# Side-chain changes in a minibinder against a bacterial cysteine methyltransferase

Target, a bacterial cysteine methyltransferase or one domain of it: MSWSEQVKTWVKRIPAGRVATYGQIAALSGHPRASRQVGTILRASQEDALPWHRVLNAQGEVSTWKLGVGDLQMARLEAEGIVFEAGKCDLKRFLWQPETELLLG

Starting minibinder, 87 residues: SKDDEEFKKFAKEQRKELLRRIKEVKKEEKGEISKKELEEILEEFDKWAEFLLESDFPLGMKKSILRSVVEVLLWFLRKKLRKRAAQ

Structure prediction before any mutation:
Amino acid sequence: MSWSEQVKTWVKRIPAGRVATYGQIAALSGHPRASRQVGTILRASQEDALPWHRVLNAQGEVSTWKLGVGDLQMARLEAEGIVFEAGKCDLKRFLWQPETELLLG
Amino acid sequence: SKDDEEFKKFAKEQRKELLRRIKEVKKEEKGEISKKELEEILEEFDKWAEFLLESDFPLGMKKSILRSVVEVLLWFLRKKLRKRAAQ
Repeated sequence: MSWSEQVKTWVKRIPAGRVATYGQIAALSGHPRASRQVGTILRASQEDALPWHRVLNAQGEVSTWKLGVGDLQMARLEAEGIVFEAGKCDLKRFLWQPETELLLG
Repeated sequence: SKDDEEFKKFAKEQRKELLRRIKEVKKEEKGEISKKELEEILEEFDKWAEFLLESDFPLGMKKSILRSVVEVLLWFLRKKLRKRAAQ
């Protein structure tokens, strides 16, 4: 499985109501220093059901890929129960913790 | 292009799905919307679809963003109807 496929596999596991950071996905996929490249992989994806909207930067902010797309991302996350304050999500509250979920499963 | 034709087809399907789901939300929330409100929802969808068609996003991302537009429009509709039901 390529690294690009590993990144997408991890992103698909993020549950509704939770978020991940680019750096977290990079680390989970085995390349902890490659957070920028995670963003490039997600933006270039051909998969229409990939939940890229659940991936935020280290400050809990939405993407800046194109005008308006970040606002849409924020609205979709709000519909999933995420709260934004001044454009930032509180990662202490909403960050996905996959290791805890795997142990409890 | 072939991708443009595929996206146009996908957008038409999503528009029909949006209309179907608007009816479901109205039924679930026991609410009504005006013709003007329906037209505004569809106009916003159409605006996003045209924007995406002309963008340089890959096809999969265009589809993914348009799916997000549908979900957000329905969420705002449901929220509006719930507020009306509470007065």

The site combines target residues R43 to W52, including a loop that carries the acidic D48, with a more hydrophobic stretch from W65 to A79. Binder helix 3 lies across both, while helix 2 and the connecting loop add contacts alongside it. All structures and binding outcomes here come from computation, and none has been checked by experiment. Each variant is made from, and compared with, the best design so far.

## L59K

L59K appears to leave predicted affinity far lower. Binder L59, in helix 3, only grazes target Q46, and the lysine variant cannot be placed reliably on the target. So slight a contact does not explain so large a loss. The starting design is kept.

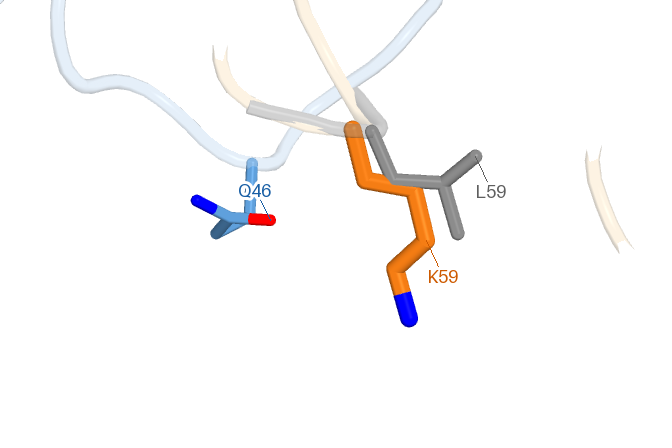
L59K beside target Q46, with the old side chain in gray, the new one in orange and the target in blue. Only one of the repeated predictions is pictured each time, with dashes for its possible hydrogen bonds; only those that persist from model to model count as bonds in the text.

## R67Y

After R67Y, predicted affinity is lower. Binder R67, in helix 3, rests against target D48 and forms a salt bridge with it. The variant yields no dependable model of the complex, but a neutral tyrosine cannot replace that charge pair, which probably accounts for the loss. Arginine stays.

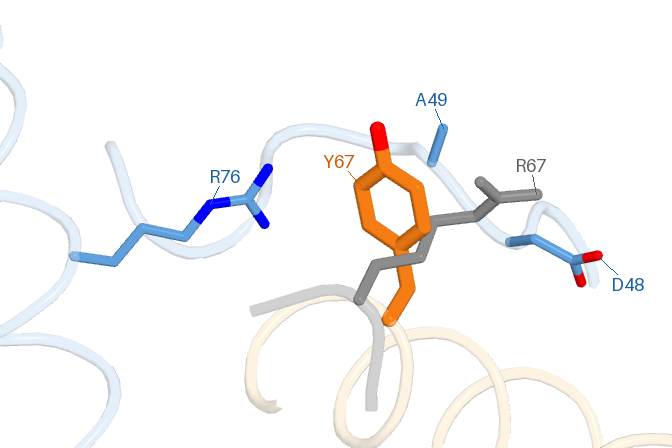
R67Y with target D48, A49 and R76.

## R67Y and S68N

The binder bearing R67Y and S68N is predicted to fall far short of the starting design and is dropped. Next to the R67 salt bridge, binder S68 contacts target L72 and R76 and hydrogen-bonds to the latter. The new contacts are uncertain. The loss exceeds that of R67Y alone, suggesting that asparagine is poorly accommodated beside the tyrosine.

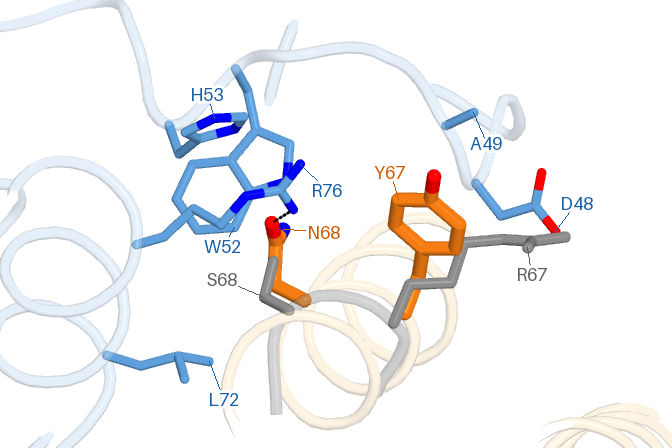
R67Y and S68N with target D48, W52, L72 and R76.

## S68D

For S68D, computed affinity is greatly diminished, and serine is retained. Aspartate might seem a natural partner for target R76, yet no convincing bound arrangement emerges. Because binder position 68 also lies against target L72, the cost of partly burying a charge may outweigh any attraction to the arginine.

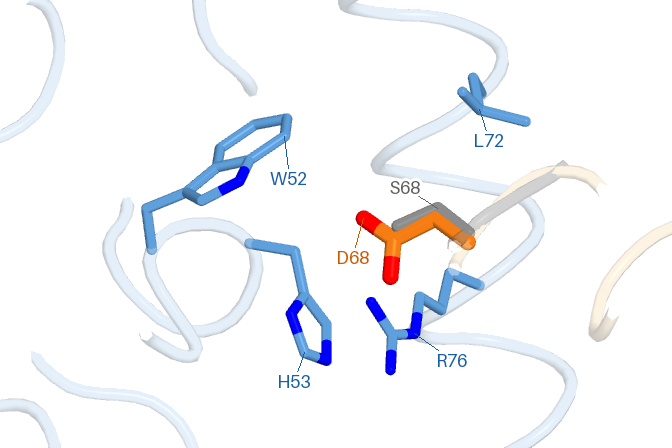
S68D laid onto the earlier design's pose, with target W52, H53, L72 and R76.

## W48A and G60Y

With W48A and G60Y, interaction with the target is expected to be strongly disfavored. Binder W48, in helix 2, covers target G68 and L72, while binder G60, in helix 3, skims the target loop from S45 to D48. The variant's placement is unresolved. Alanine removes a broad nonpolar surface and tyrosine could crowd the loop, so either may be responsible. Neither is kept.

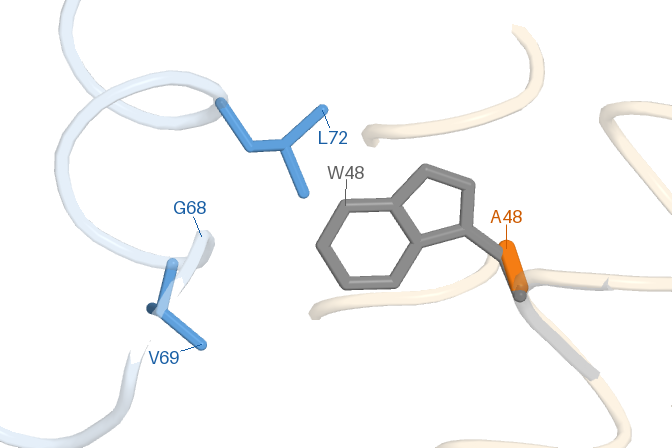
W48A laid onto the earlier design's pose, with target G68, V69 and L72.

## F57Y

F57Y seems to lower predicted affinity. In the binder loop, F57 touches target R43, K66 and V69; tyrosine keeps the last two and exchanges R43 for target W65. Binder D56 gains a salt bridge to target K66, while binder W75 loses contact with target E78. The added hydroxyl may shift the ring into a less suitable position. Phenylalanine stays.

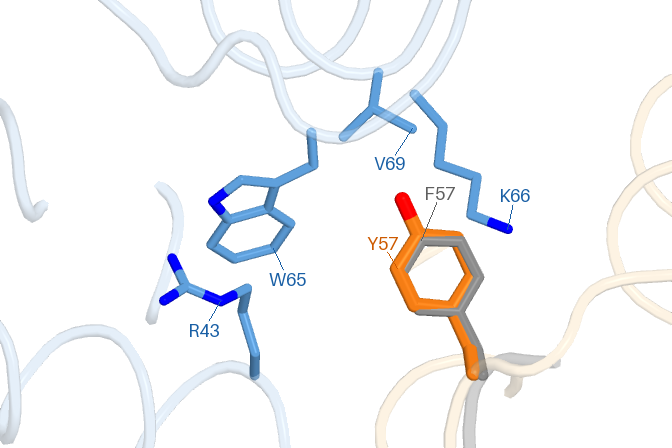
F57Y with target R43, W65, K66 and V69.

## V72A

After V72A, modelled affinity is much lower. Binder V72, in helix 3, fits against target L72, A75 and R76. No trustworthy complex is obtained with alanine, which probably leaves this patch underfilled for want of valine's branching methyl groups. The starting design remains the best design so far.

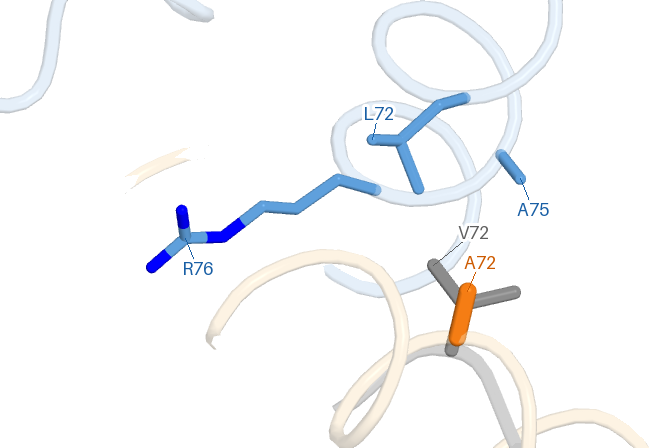
V72A with target L72, A75 and R76.

## S68N and L74V

The binder bearing S68N and L74V is predicted to outperform the starting design, and both changes are carried forward. Like serine, binder N68 touches target L72 and hydrogen-bonds to target R76. Binder position 74, also in helix 3, has no persistent target contact as leucine or valine. Elsewhere, binder W48 gains contact with target V69, and binder D56 forms a salt bridge with target K66.

A neutral amide appears compatible with this site when binder R67 is present. Neither change is tested alone, however, so the gain belongs to the pair.

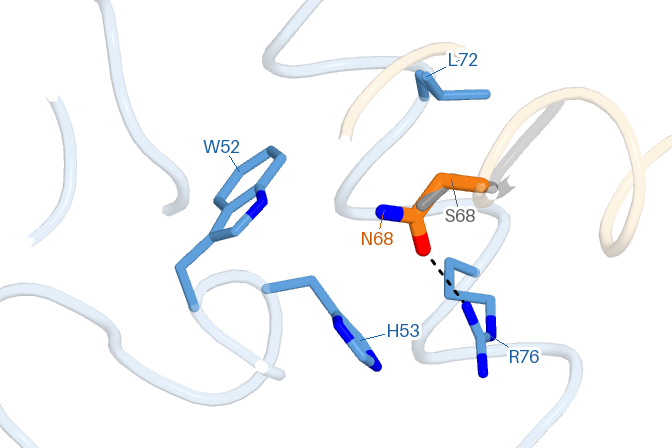
S68N with target W52, H53, L72 and R76.

## L59K in the S68N/L74V design

For L59K, predicted affinity is sharply reduced relative to the best design so far, and leucine is kept. Here binder L59 makes no lasting contact with the target, and the variant again lacks a reliable placement. The contacts offer no explanation; an effect on the binder's own structure is possible.

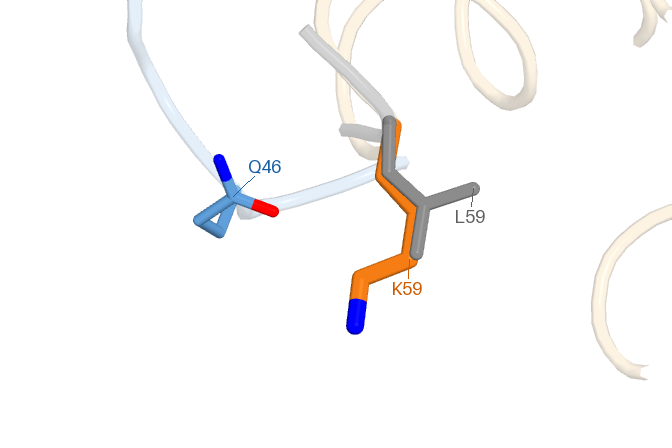
L59K with target Q46.

## R67Y in the S68N/L74V design

Under R67Y, binding is expected to be heavily disfavored, so arginine is retained. The change removes the charged partner of target D48, and the resulting complex is poorly defined. This recalls the earlier large loss when binder Y67 and N68 occur together, and L74V does not appear to offset it.

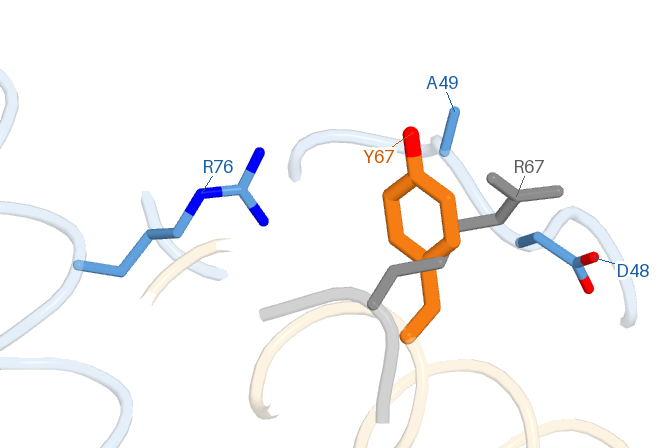
R67Y near target D48, A49 and R76.

## I65G

I65G appears to leave computed affinity far lower and is discarded. Binder I65, in helix 3, sits against target W52 and V69, whereas the glycine variant has no well-supported binding position. Glycine offers these hydrophobic residues no side chain and also tends to destabilize helices, so both effects may contribute.

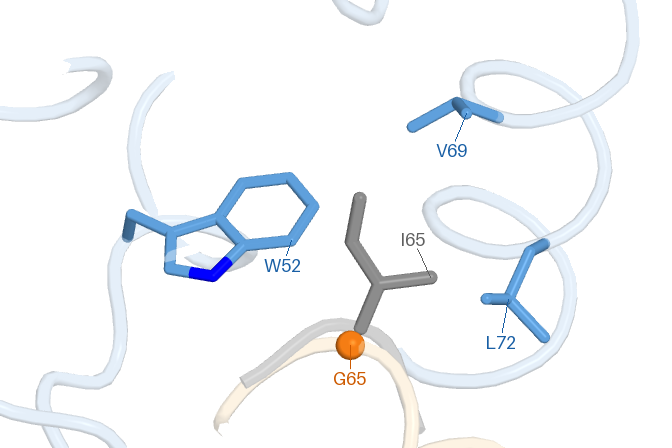
I65G laid onto the earlier design's pose, with target W52, V69 and L72.

## S64R

After S64R, predicted affinity drops steeply. Binder S64, in helix 3, tucks against target D48 and hydrogen-bonds both to its backbone and to target W52. The arginine variant cannot be positioned with confidence. Although its charge complements D48, arginine is probably too large for a space that suits a small hydroxyl. Serine stays.

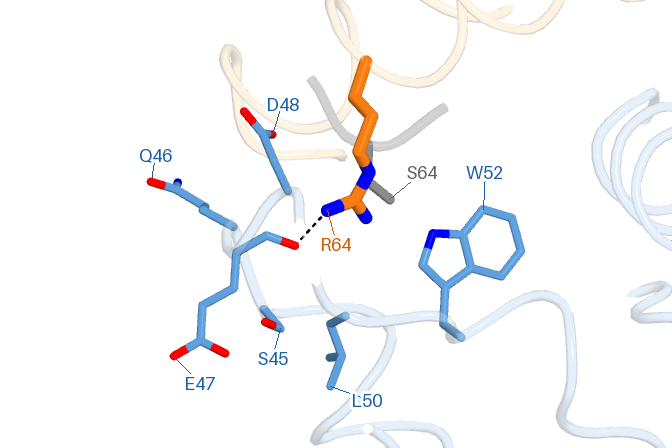
S64R with target S45, Q46, E47, D48, L50 and W52.

## P58S and R67Y

The binder bearing P58S and R67Y is predicted to underperform the best design so far, and the pair is not adopted. In the binder loop, P58 lightly touches target R43 and A44, and serine makes similarly faint contact with target R43, S45 and Q46. Binder Y67 gives up the salt bridge to target D48 and merely brushes target R76. The loss is smaller than with R67Y alone, suggesting that serine partly compensates.

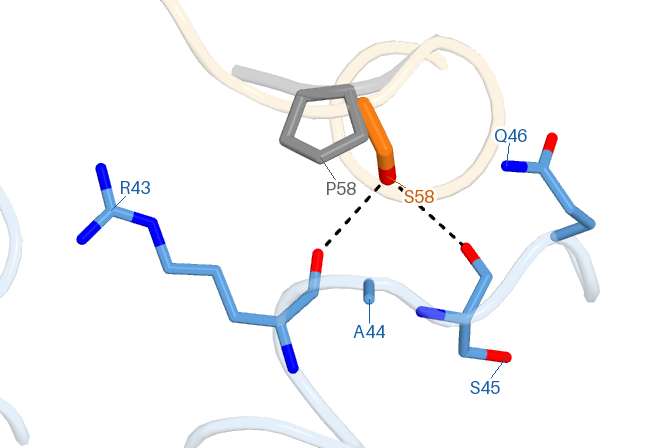
P58S with target R43, A44, S45 and Q46.

## K63S

For K63S, modelled affinity is greatly diminished, and lysine is kept. Binder K63, in helix 3, lies against target D48 without forming a salt bridge; the serine variant's contacts cannot be assigned reliably. Shortening the side chain probably removes that packing, along with positive charge near an acidic loop.

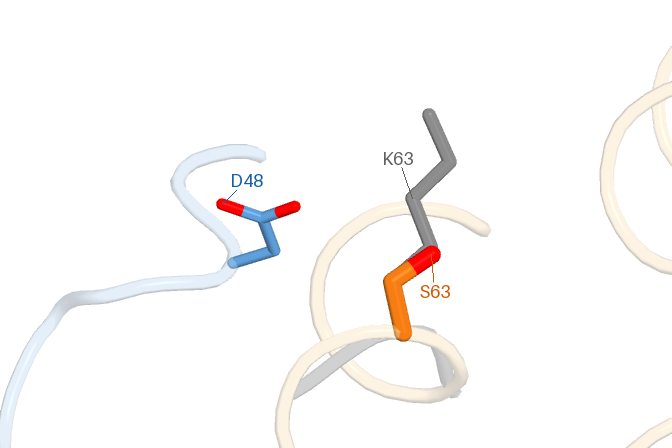
K63S with target D48.

## P58S

With P58S alone, interaction with the target is expected to be strongly favored, and this variant becomes the best design so far. Where proline only grazes target R43 and A44, binder S58 hydrogen-bonds to the backbone of target S45. Replacing a marginal contact with a directed polar one plausibly explains the gain. Removing the proline ring may also let the binder loop adjust.

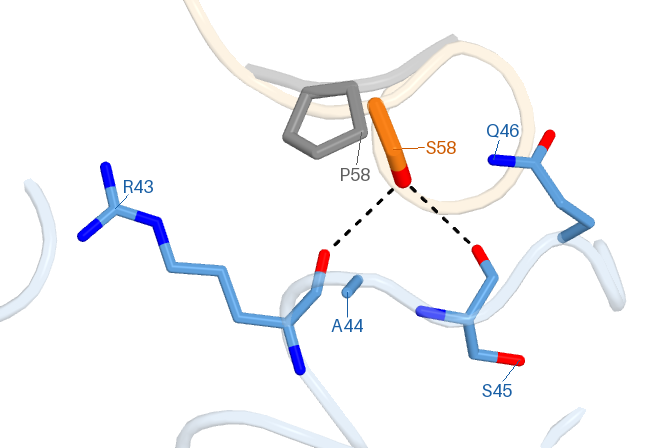
P58S near target R43, A44, S45 and Q46.

## R67Y and L77A

Together, R67Y and L77A seem to leave predicted affinity far lower, and both are rejected. Binder Y67 has only glancing contact with target D48 and R76 in place of the salt bridge. Binder position 77, in helix 3, has no consistent target contact before or after. Binder W48 also loses target V69, and binder S58 loses its hydrogen bond to target S45. The disturbance thus appears to spread across the interface, although the share due to L77A is unknown.

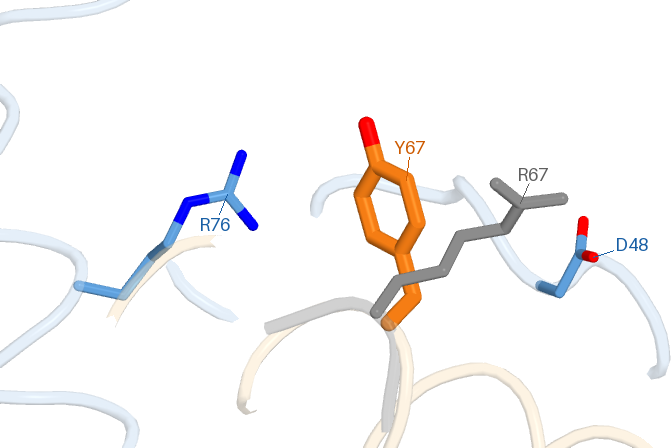
R67Y with target D48 and R76.

## L59K and R67Y

After L59K and R67Y, computed affinity is much lower, and neither is kept. Binder K59 loses leucine's faint contact with target Q46, while binder Y67 leaves target D48 and just reaches target R76. The missing salt bridge is a likely contributor, but each change is unfavorable alone in earlier designs, and their effects cannot be separated here.

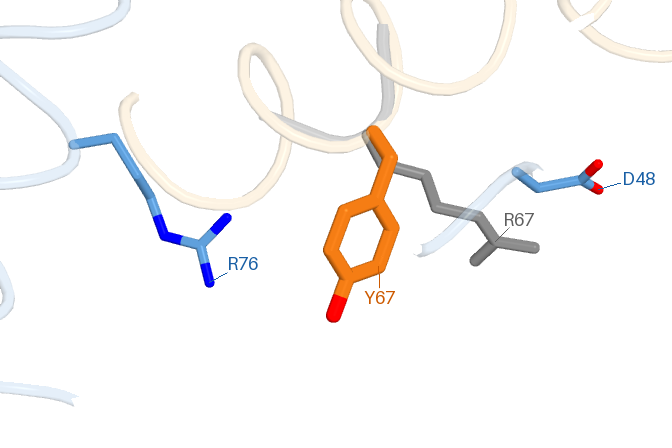
R67Y near target D48 and R76.

## The resulting design

The best design overall carries P58S, S68N and L74V and is predicted to bind far better than the starting design, with a confidently modelled interface.

Final sequence: SKDDEEFKKFAKEQRKELLRRIKEVKKEEKGEISKKELEEILEEFDKWAEFLLESDFSLGMKKSILRNVVEVLVWFLRKKLRKRAAQ

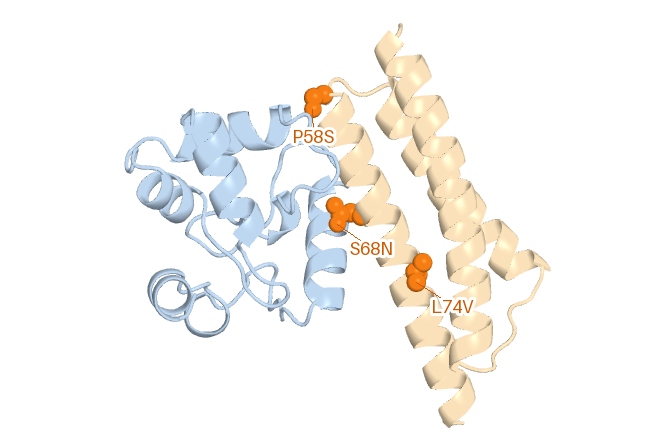
The final complex, with the target in pale blue, the binder in pale orange and the side chains changed by P58S, S68N and L74V as orange spheres.

## What the target wants from a binder

Around target D48, the predictions favor long, positively charged side chains at binder positions 63 and 67, with a small hydrogen-bonding serine at 64. Serine is also preferred to proline at binder position 58, where it can reach the backbone of target S45. This is the only gain traced to a single change.

On the hydrophobic surface, the predictions favor keeping binder I65 against target W52 and V69, binder V72 against target L72, A75 and R76, and phenylalanine over tyrosine at binder position 57. Binder position 68 suits a neutral hydrogen-bonding partner for target R76: serine, or asparagine alongside binder R67 and V74. Binder W48 and G60, whose backbone hydrogen-bonds to target Q46 in the final model, seem worth preserving, though they are changed only together. Binder F51, D56, M61, V69, E71 and W75 also contact the target, but their preferences are untested.

In the binder, the predictions argue against tyrosine at 67, aspartate at 68, arginine at 64 and trimming the side chains at 63, 65 or 72. They also disfavor lysine at 59, despite that position's scant contact. An opposite charge nearby on the target does not by itself justify a charged substitution, because the side chain must also suit the space and its nonpolar neighbors.